# Stepwise mutation of a minibinder against a Fusobacterium helix-turn-helix transcriptional regulator

The target is a helix-turn-helix transcriptional regulator from Fusobacterium, possibly a single domain of it.

Target sequence: MKGDLSKFLAIKRIENNENLFDMARKLDISIAYLSSIENGKREIPRDFFEKIKKNYNLNLSEEEKLKKIISYTKKIVIDMKELSEDRKDISLRYARKIQSLSEEKLRKLREILWEEENDDDFE

Starting binder sequence: SMTKKEALVAMAKIITQTLADAGVPPIFAKQEMKKHFKEFMASEEGKELGLDREEARQFMKFVLRTLRDKGLTLEVMADEEVLELVYEKFEAQ

Predicted complex (target, then binder):
């Protein structure tokens, strides 16, 4: 997962016989900015997917891969302002524990989350 | 059992991964890659791959050139999928 974007873009540069300057020019951004995005030092801009798609003719597999990479680098913020005390407590525990949960506990959590969606879908 | 492509990629992966794990700065990558190539080709592991020394040397030079020209890190270059693509470019010139 570290360097997933760097790997994706490196493969595109190799395939198209491009250096970093060539790619930056196609994307209409500076070399420094591209390097910062690629190395995780700056957040990926909202239009980055569309810029890559426009300039590199991605197939469907490549599009899915890039979307996944971009999605997993996003930070998700839970606004607790309107949450009940129980929901605030659960949210804070989730944030603290999600990286260390066992596979068994992850499976149970997944079941709970999907179960509620299924109930809503059926009348 | 191992093809020429598989042997060259395996060699390049071992060498580049070693440099990446050691945290070799880019400024020393060429020097360290040359040193580790010489050591690898003399090792039992290197001999077992059955590589032609001149062809192996040319591939490692191409790997180094690609690392610099395409703006890759050693960690990215050590990836087998990346090295397979680099090998394809090497064969196609």
């Amino acid at each position: 997962m570290k360097g997933d974007l760097s790997k994706f873009l490196a493969i595109k540069r190799i395939e198209n016989n491009e250096n970093l300057f060539d790619m930056a020019r196609k994307l209409d951004i500076s070399i420094a900015y591209l390097s910062s995005i690629e190395n995780g030092k700056r957040e990926i801009p909202r239009d980055f997917f569309e810029k890559i798609k426009k300039n590199y003719n991605l197939n469907l597999s490549e599009e899915e891969k890039l979307k996944k990479i971009i999605s997993y680098t996003k930070k998700i913020v839970i606004d607790m302002k309107e949450l009940s005390e129980d929901r605030k407590d659960i949210s804070l525990r989730y944030a603290r524990k999600i990286q260390s949960l066992s596979e068994e506990k992850l499976r149970k959590l997944r079941e709970i989350l999907w179960e509620e969606e299924n109930d809503d879908d059926f009348e | 059992s191992m093809t020429k492509k598989e042997a060259l990629v395996a060699m390049a992966k071992i060498i580049t991964q070693t440099l990446a794990d050691a945290g070799v700065p880019p400024i020393f990558a060429k020097q360290e890659m040359k040193k580790h190539f010489k050591e690898f080709m003399a090792s039992e592991e290197g001999k077992e791959l059955g590589l032609d020394r001149e062809e192996a040397r040319q591939f490692m030079k191409f790997v180094l050139r690609t690392l610099r020209d395409k703006g890759l890190t050693l960690e990215v270059m050590a990836d087998e999928e990346v090295l397979e693509l680099v090998y394809e470019k090497f064969e196609a010139q």

All structures and binding outcomes described here come from prediction, and none has been measured.

## Step 1. K70E

Binder Lys70, in helix 4, lies against target Ile14, Asn17 and Glu18, and hydrogen-bonds to Asn17 and, through its backbone, to Arg13. Its mutation to glutamate is a large predicted loss, so the starting design remains the parent sequence. The mutant cannot be placed reliably on the target. A likely reason is that the reversed charge is repelled by target Glu18.

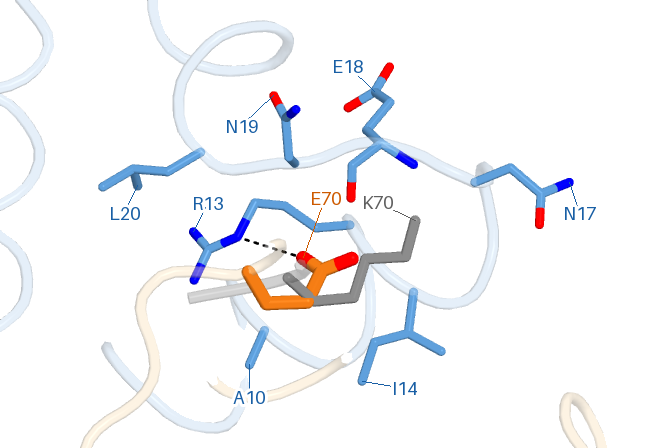
K70E, with the old side chain in gray, the new one in orange and target residues, including Arg13, Ile14, Asn17 and Glu18, in blue. In every panel, a dashed line is a polar contact in that particular model; the description keeps to bonds found in a majority of the models.

## Step 2. K89G

K89G removes the side chain of binder Lys89, in helix 6, which rests on target Ile14 and Glu15 and hydrogen-bonds to the Glu15 backbone. The mutant is far inferior by the score and is discarded. No dependable complex is predicted. Glycine cannot supply the lysine's contacts, and its flexibility may also weaken the helix.

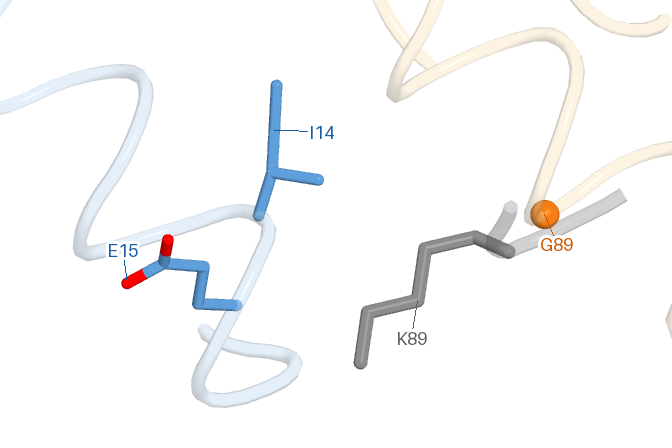
K89G beside target Ile14 and Glu15.

## Step 3. T66F/L85I/K89R

Binder Thr66, Leu85 and Lys89 all touch target Ile14. Leu85 also meets target Ile11 and Glu15, and Lys89 bonds to the Glu15 backbone. Together, T66F/L85I/K89R gives a large predicted loss and is not kept. The binding mode becomes uncertain. Reshaping so much of the surface around target Ile14 may spoil the fit, but no single mutation can be blamed.

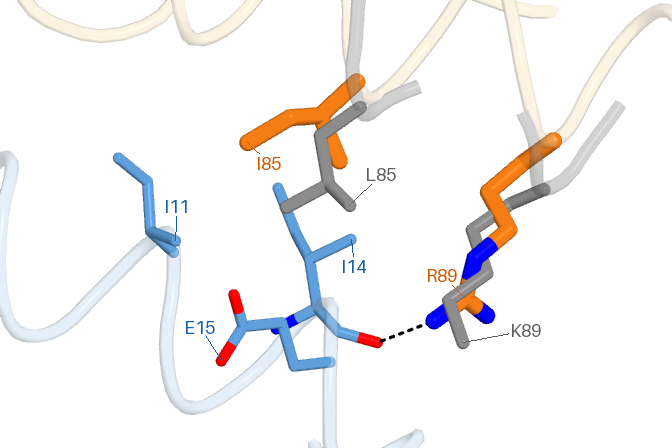
L85I and K89R with target Ile11, Ile14 and Glu15.

## Step 4. D79Q

Asp79, in a binder loop, forms a salt bridge with target Lys7. With glutamine in its place, the design is inferior by the score, and the parent sequence stands. The predicted placement is too uncertain to assign new contacts. Glutamine can hydrogen-bond but is neutral, so the lost charge pairing probably accounts for the result.

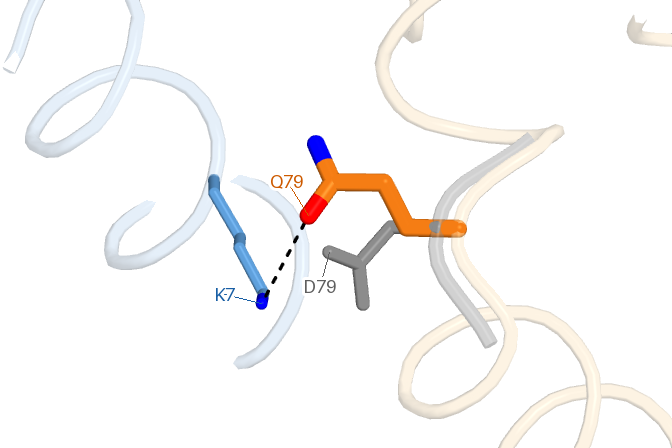
D79Q next to target Lys7.

## Step 5. D69T/E81L

This step mutates binder Asp69, which only grazes target Glu18, Asn19 and Leu20, and binder Glu81, which is salt-bridged to target Lys7. A large predicted loss follows, and both mutations are dropped. No reliable arrangement of the chains emerges. Leucine cannot pair with the charge of Lys7, which would echo step 4, although D69T may also contribute.

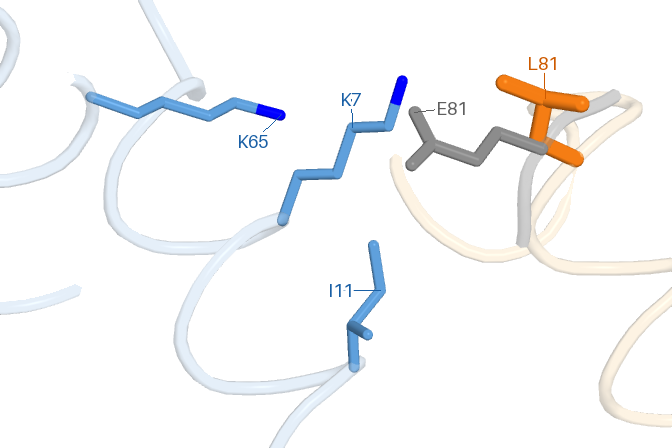
E81L with target Lys7, Ile11 and Lys65.

## Step 6. V76L/K89H

Binder Val76, in helix 5, sits against target Ser6 and Lys7, while binder Lys89 reaches target Ile14 and Glu15. The V76L/K89H mutant is far inferior by the score, leaving the parent sequence unchanged. Its position on the target is unresolved. Leucine may crowd the target helix, and histidine lacks the reach and dependable charge of lysine, but these effects cannot be separated.

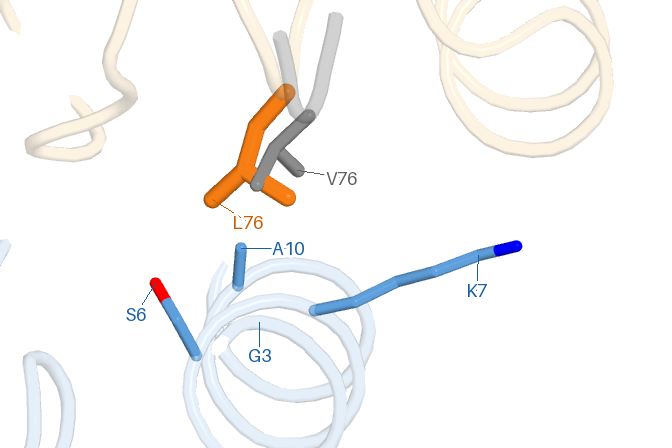
V76L near target Gly3, Ser6, Lys7 and Ala10.

## Step 7. K89T

Threonine replaces binder Lys89, which lies along target Ile14 and Glu15 and bonds to the backbone of the latter. The result is a predicted loss, and lysine stays. The model offers no trustworthy contacts for the mutant. As with glycine, the replacement is probably too short to span the gap to the target.

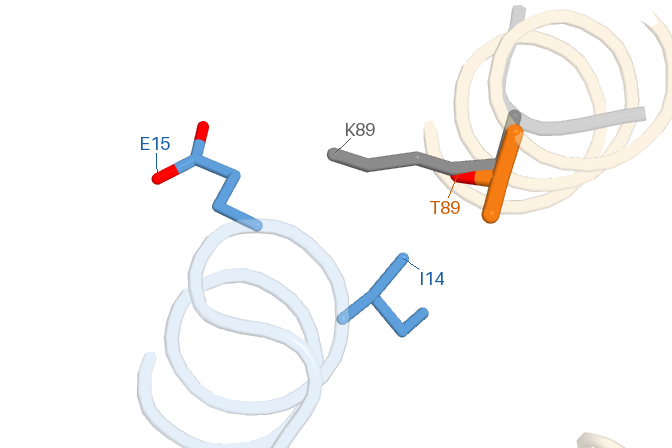
K89T beside target Ile14 and Glu15.

## Step 8. G71D

Gly71, in the binder loop after helix 4, engages the target only by a backbone hydrogen bond to Arg13. G71D is superior by the score and enters the parent sequence. Asp71 keeps that bond, lies against target Leu20 and hydrogen-bonds to its backbone, while binder Leu72 gains contact with target Ile14. Aspartate is a good acceptor for exposed backbone amides, so it plausibly helps by extending the interface to Leu20.

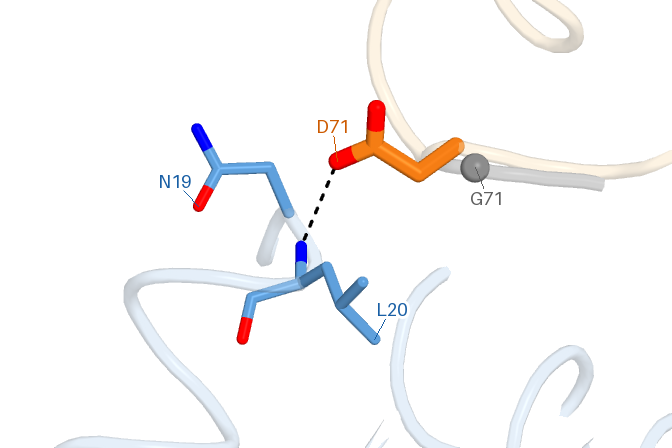
G71D with target Asn19 and Leu20.

## Step 9. K70Y

Binder Lys70 now touches target Ile14 and Asn17, with hydrogen bonds to Asn17 and, from its backbone, to Arg13. Mutation to tyrosine brings a predicted loss and is not adopted. Tyr70 preserves these interactions and adds packing against target Arg13 and Glu18, and binder Lys89 gains a hydrogen bond to target Asn17. The contacts do not explain the loss.

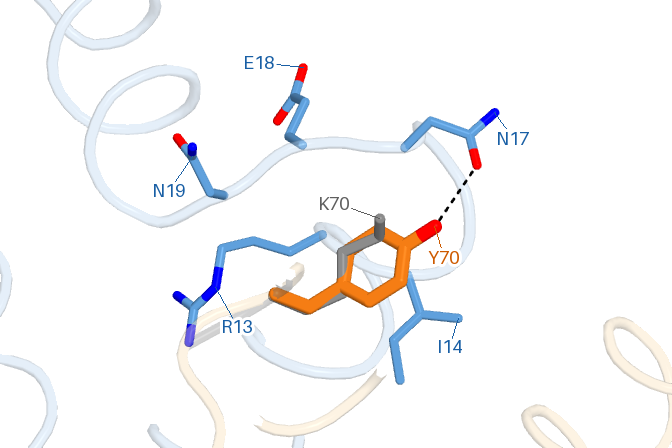
K70Y among target Arg13, Ile14, Asn17, Glu18 and Asn19.

## Step 10. K70M/V76H

Methionine replaces binder Lys70, the hydrogen-bond partner of target Asn17, and histidine replaces binder Val76, which rests on target Ser6 and Lys7. The pair yields a predicted gain and is carried forward.

Met70 loses the bond to Asn17 but keeps the backbone bond to target Arg13 and covers Ile14, Asn17 and Glu18. His76 hydrogen-bonds to target Ser6 and contacts target Ala10. Binder Lys89 also gains bonds to target Asn17 and the Ile14 backbone. The benefit could come from a flexible nonpolar chain over Ile14, from a polar partner for Ser6, or from both.

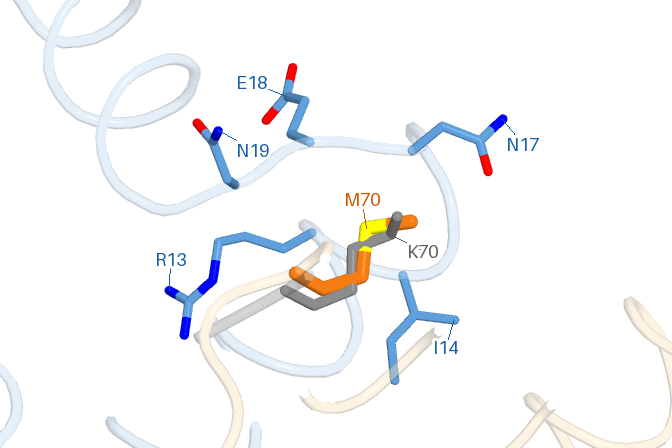
K70M among target Arg13, Ile14, Asn17, Glu18 and Asn19.

## Step 11. A10K/M70Y/M77L

Binder Ala10, in helix 1, and Met77, in helix 5, make no persistent contact with the target, whereas Met70 lies over target Ile14, Asn17 and Glu18. A10K/M70Y/M77L proves superior by the score and becomes the parent sequence.

Binder Lys10 and Leu77 likewise lack steady contacts. Tyr70 retains the backbone bond to target Arg13, meets Ile14 and Asn17, and restores the hydrogen bond to Asn17. Because tyrosine is inferior to lysine in step 9, it cannot simply be credited here. Its effect may depend on the surrounding sequence, or the other mutations may act through the binder's own fold.

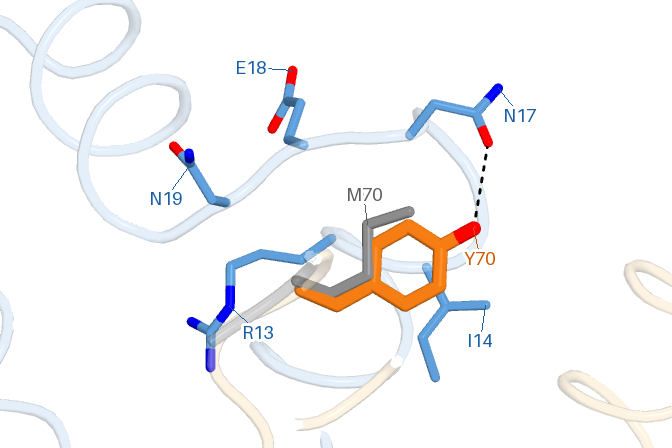
M70Y with target Arg13, Ile14, Asn17, Glu18 and Asn19.

## Step 12. H76I

Binder His76 hydrogen-bonds to target Ser6 and leans on target Ala10. An isoleucine here is inferior by the score, so histidine is retained. Ile76 touches target Ser6 and Lys7, as valine does in the starting design, but forms no hydrogen bond. This suggests that the polar ring suits the site better than a purely aliphatic side chain.

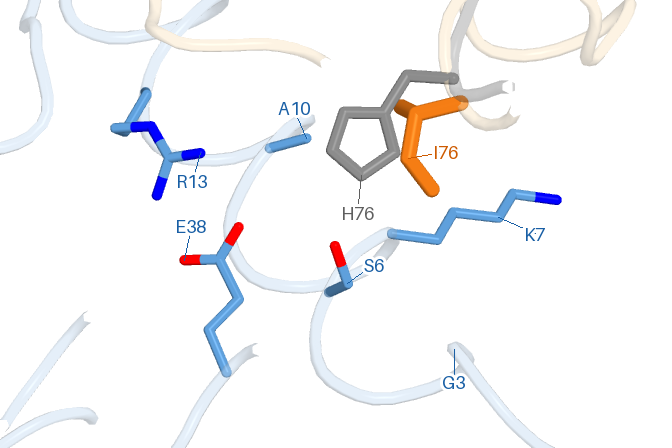
H76I with target residues including Ser6, Lys7 and Ala10.

## Step 13. D71G

This reversion removes the side chain of binder Asp71, which touches target Leu20 and bonds to its backbone. The mutant is about equivalent by the score, and the parent sequence keeps aspartate. Gly71 holds only the backbone bond to target Arg13. Despite the gain in step 8, the Leu20 contacts appear dispensable in this background, perhaps because the intervening mutations steady the interface.

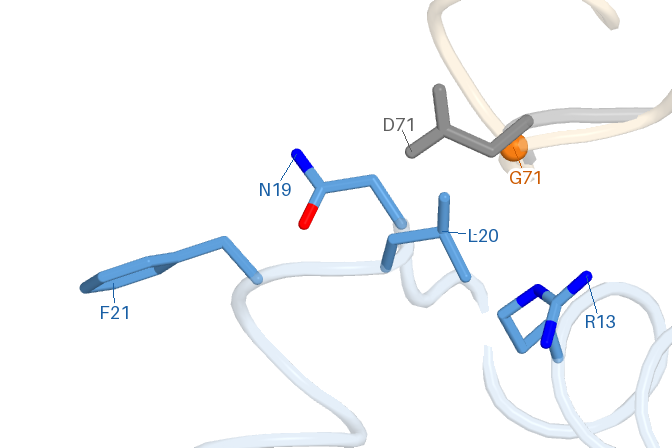
D71G near target Arg13, Asn19, Leu20 and Phe21.

## Step 14. H76Y

Tyrosine takes the place of binder His76 against target Ser6 and Ala10. The predicted loss is large, and the mutation is rejected. The binder no longer has a well-defined position on the target. The larger ring probably cannot fit against the target helix while reproducing the bond to Ser6.

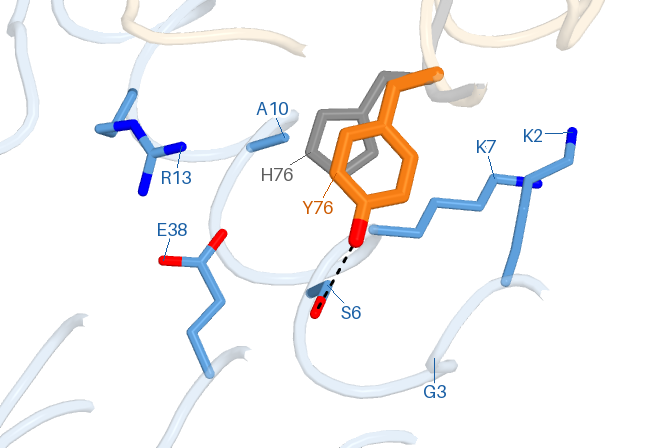
H76Y with target residues including Ser6, Lys7, Ala10, Arg13 and Glu38.

## Step 15. D69Q

Binder Asp69, in helix 4, makes only glancing contact with target Glu18 and Asn19. D69Q produces a predicted gain and joins the parent sequence. Gln69 is just as peripheral, although binder Val82 regains contact with target Ile11. Direct contacts at position 69 do not account for the gain, but removing a negative charge near target Glu18 may ease repulsion, and glutamine generally suits helices better than aspartate.

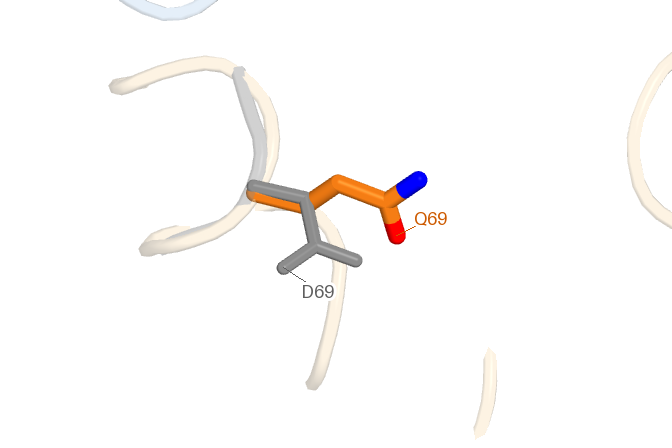
D69Q, with no target residue near enough to be drawn.

## Step 16. L72Y

Leu72, in a binder loop, nestles against target Ala10 and Ile14. Its mutation to tyrosine is far inferior by the score and is set aside. No convincing complex is obtained. This small nonpolar patch probably cannot accommodate a long, rigid ring bearing a hydroxyl.

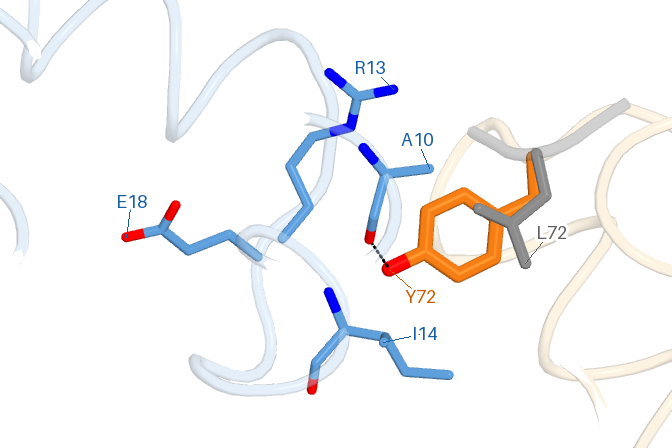
L72Y with target Ala10, Arg13, Ile14 and Glu18.

## Final design and what the predictions favor

The best design is that of step 15, which carries A10K/D69Q/K70Y/G71D/V76H/M77L. It is far superior to the starting design by the score, and its interface is predicted with confidence.

Final binder sequence: SMTKKEALVKMAKIITQTLADAGVPPIFAKQEMKKHFKEFMASEEGKELGLDREEARQFMKFVLRTLRQYDLTLEHLADEEVLELVYEKFEAQ

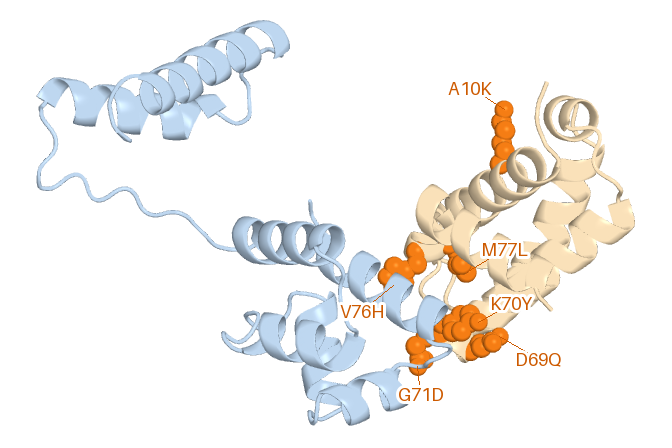
The final complex, with the target in pale blue, the binder in pale orange and the side chains that differ from the start as orange spheres.

The predictions favor a binder that covers target Ala10, Ile11 and Ile14 with aliphatic side chains, here Leu72, Val82 and Leu85, and surrounds this patch with polar partners. Acidic residues at binder positions 79 and 81 pair with target Lys7, and Glu81 also reaches target Lys65. Histidine is preferred at binder position 76, where it bonds to target Ser6. At position 89, a long lysine reaches target Asn17 and the Ile14 backbone.

Binder positions 70 and 71 hold target Arg13 through their backbones. Position 70 accommodates lysine, methionine or tyrosine over target Ile14 and Asn17, with no consistent winner. Aspartate at 71 adds contact with target Leu20, a predicted benefit in only one of the backgrounds tested, and neutral glutamine is favored over aspartate at 69.

The predictions disfavor negative charge at binder positions 69 and 70, near target Glu18, and the removal of acidic partners for target Lys7. They also argue against short side chains at binder position 89, isoleucine at 76, and tyrosine at 72 or 76.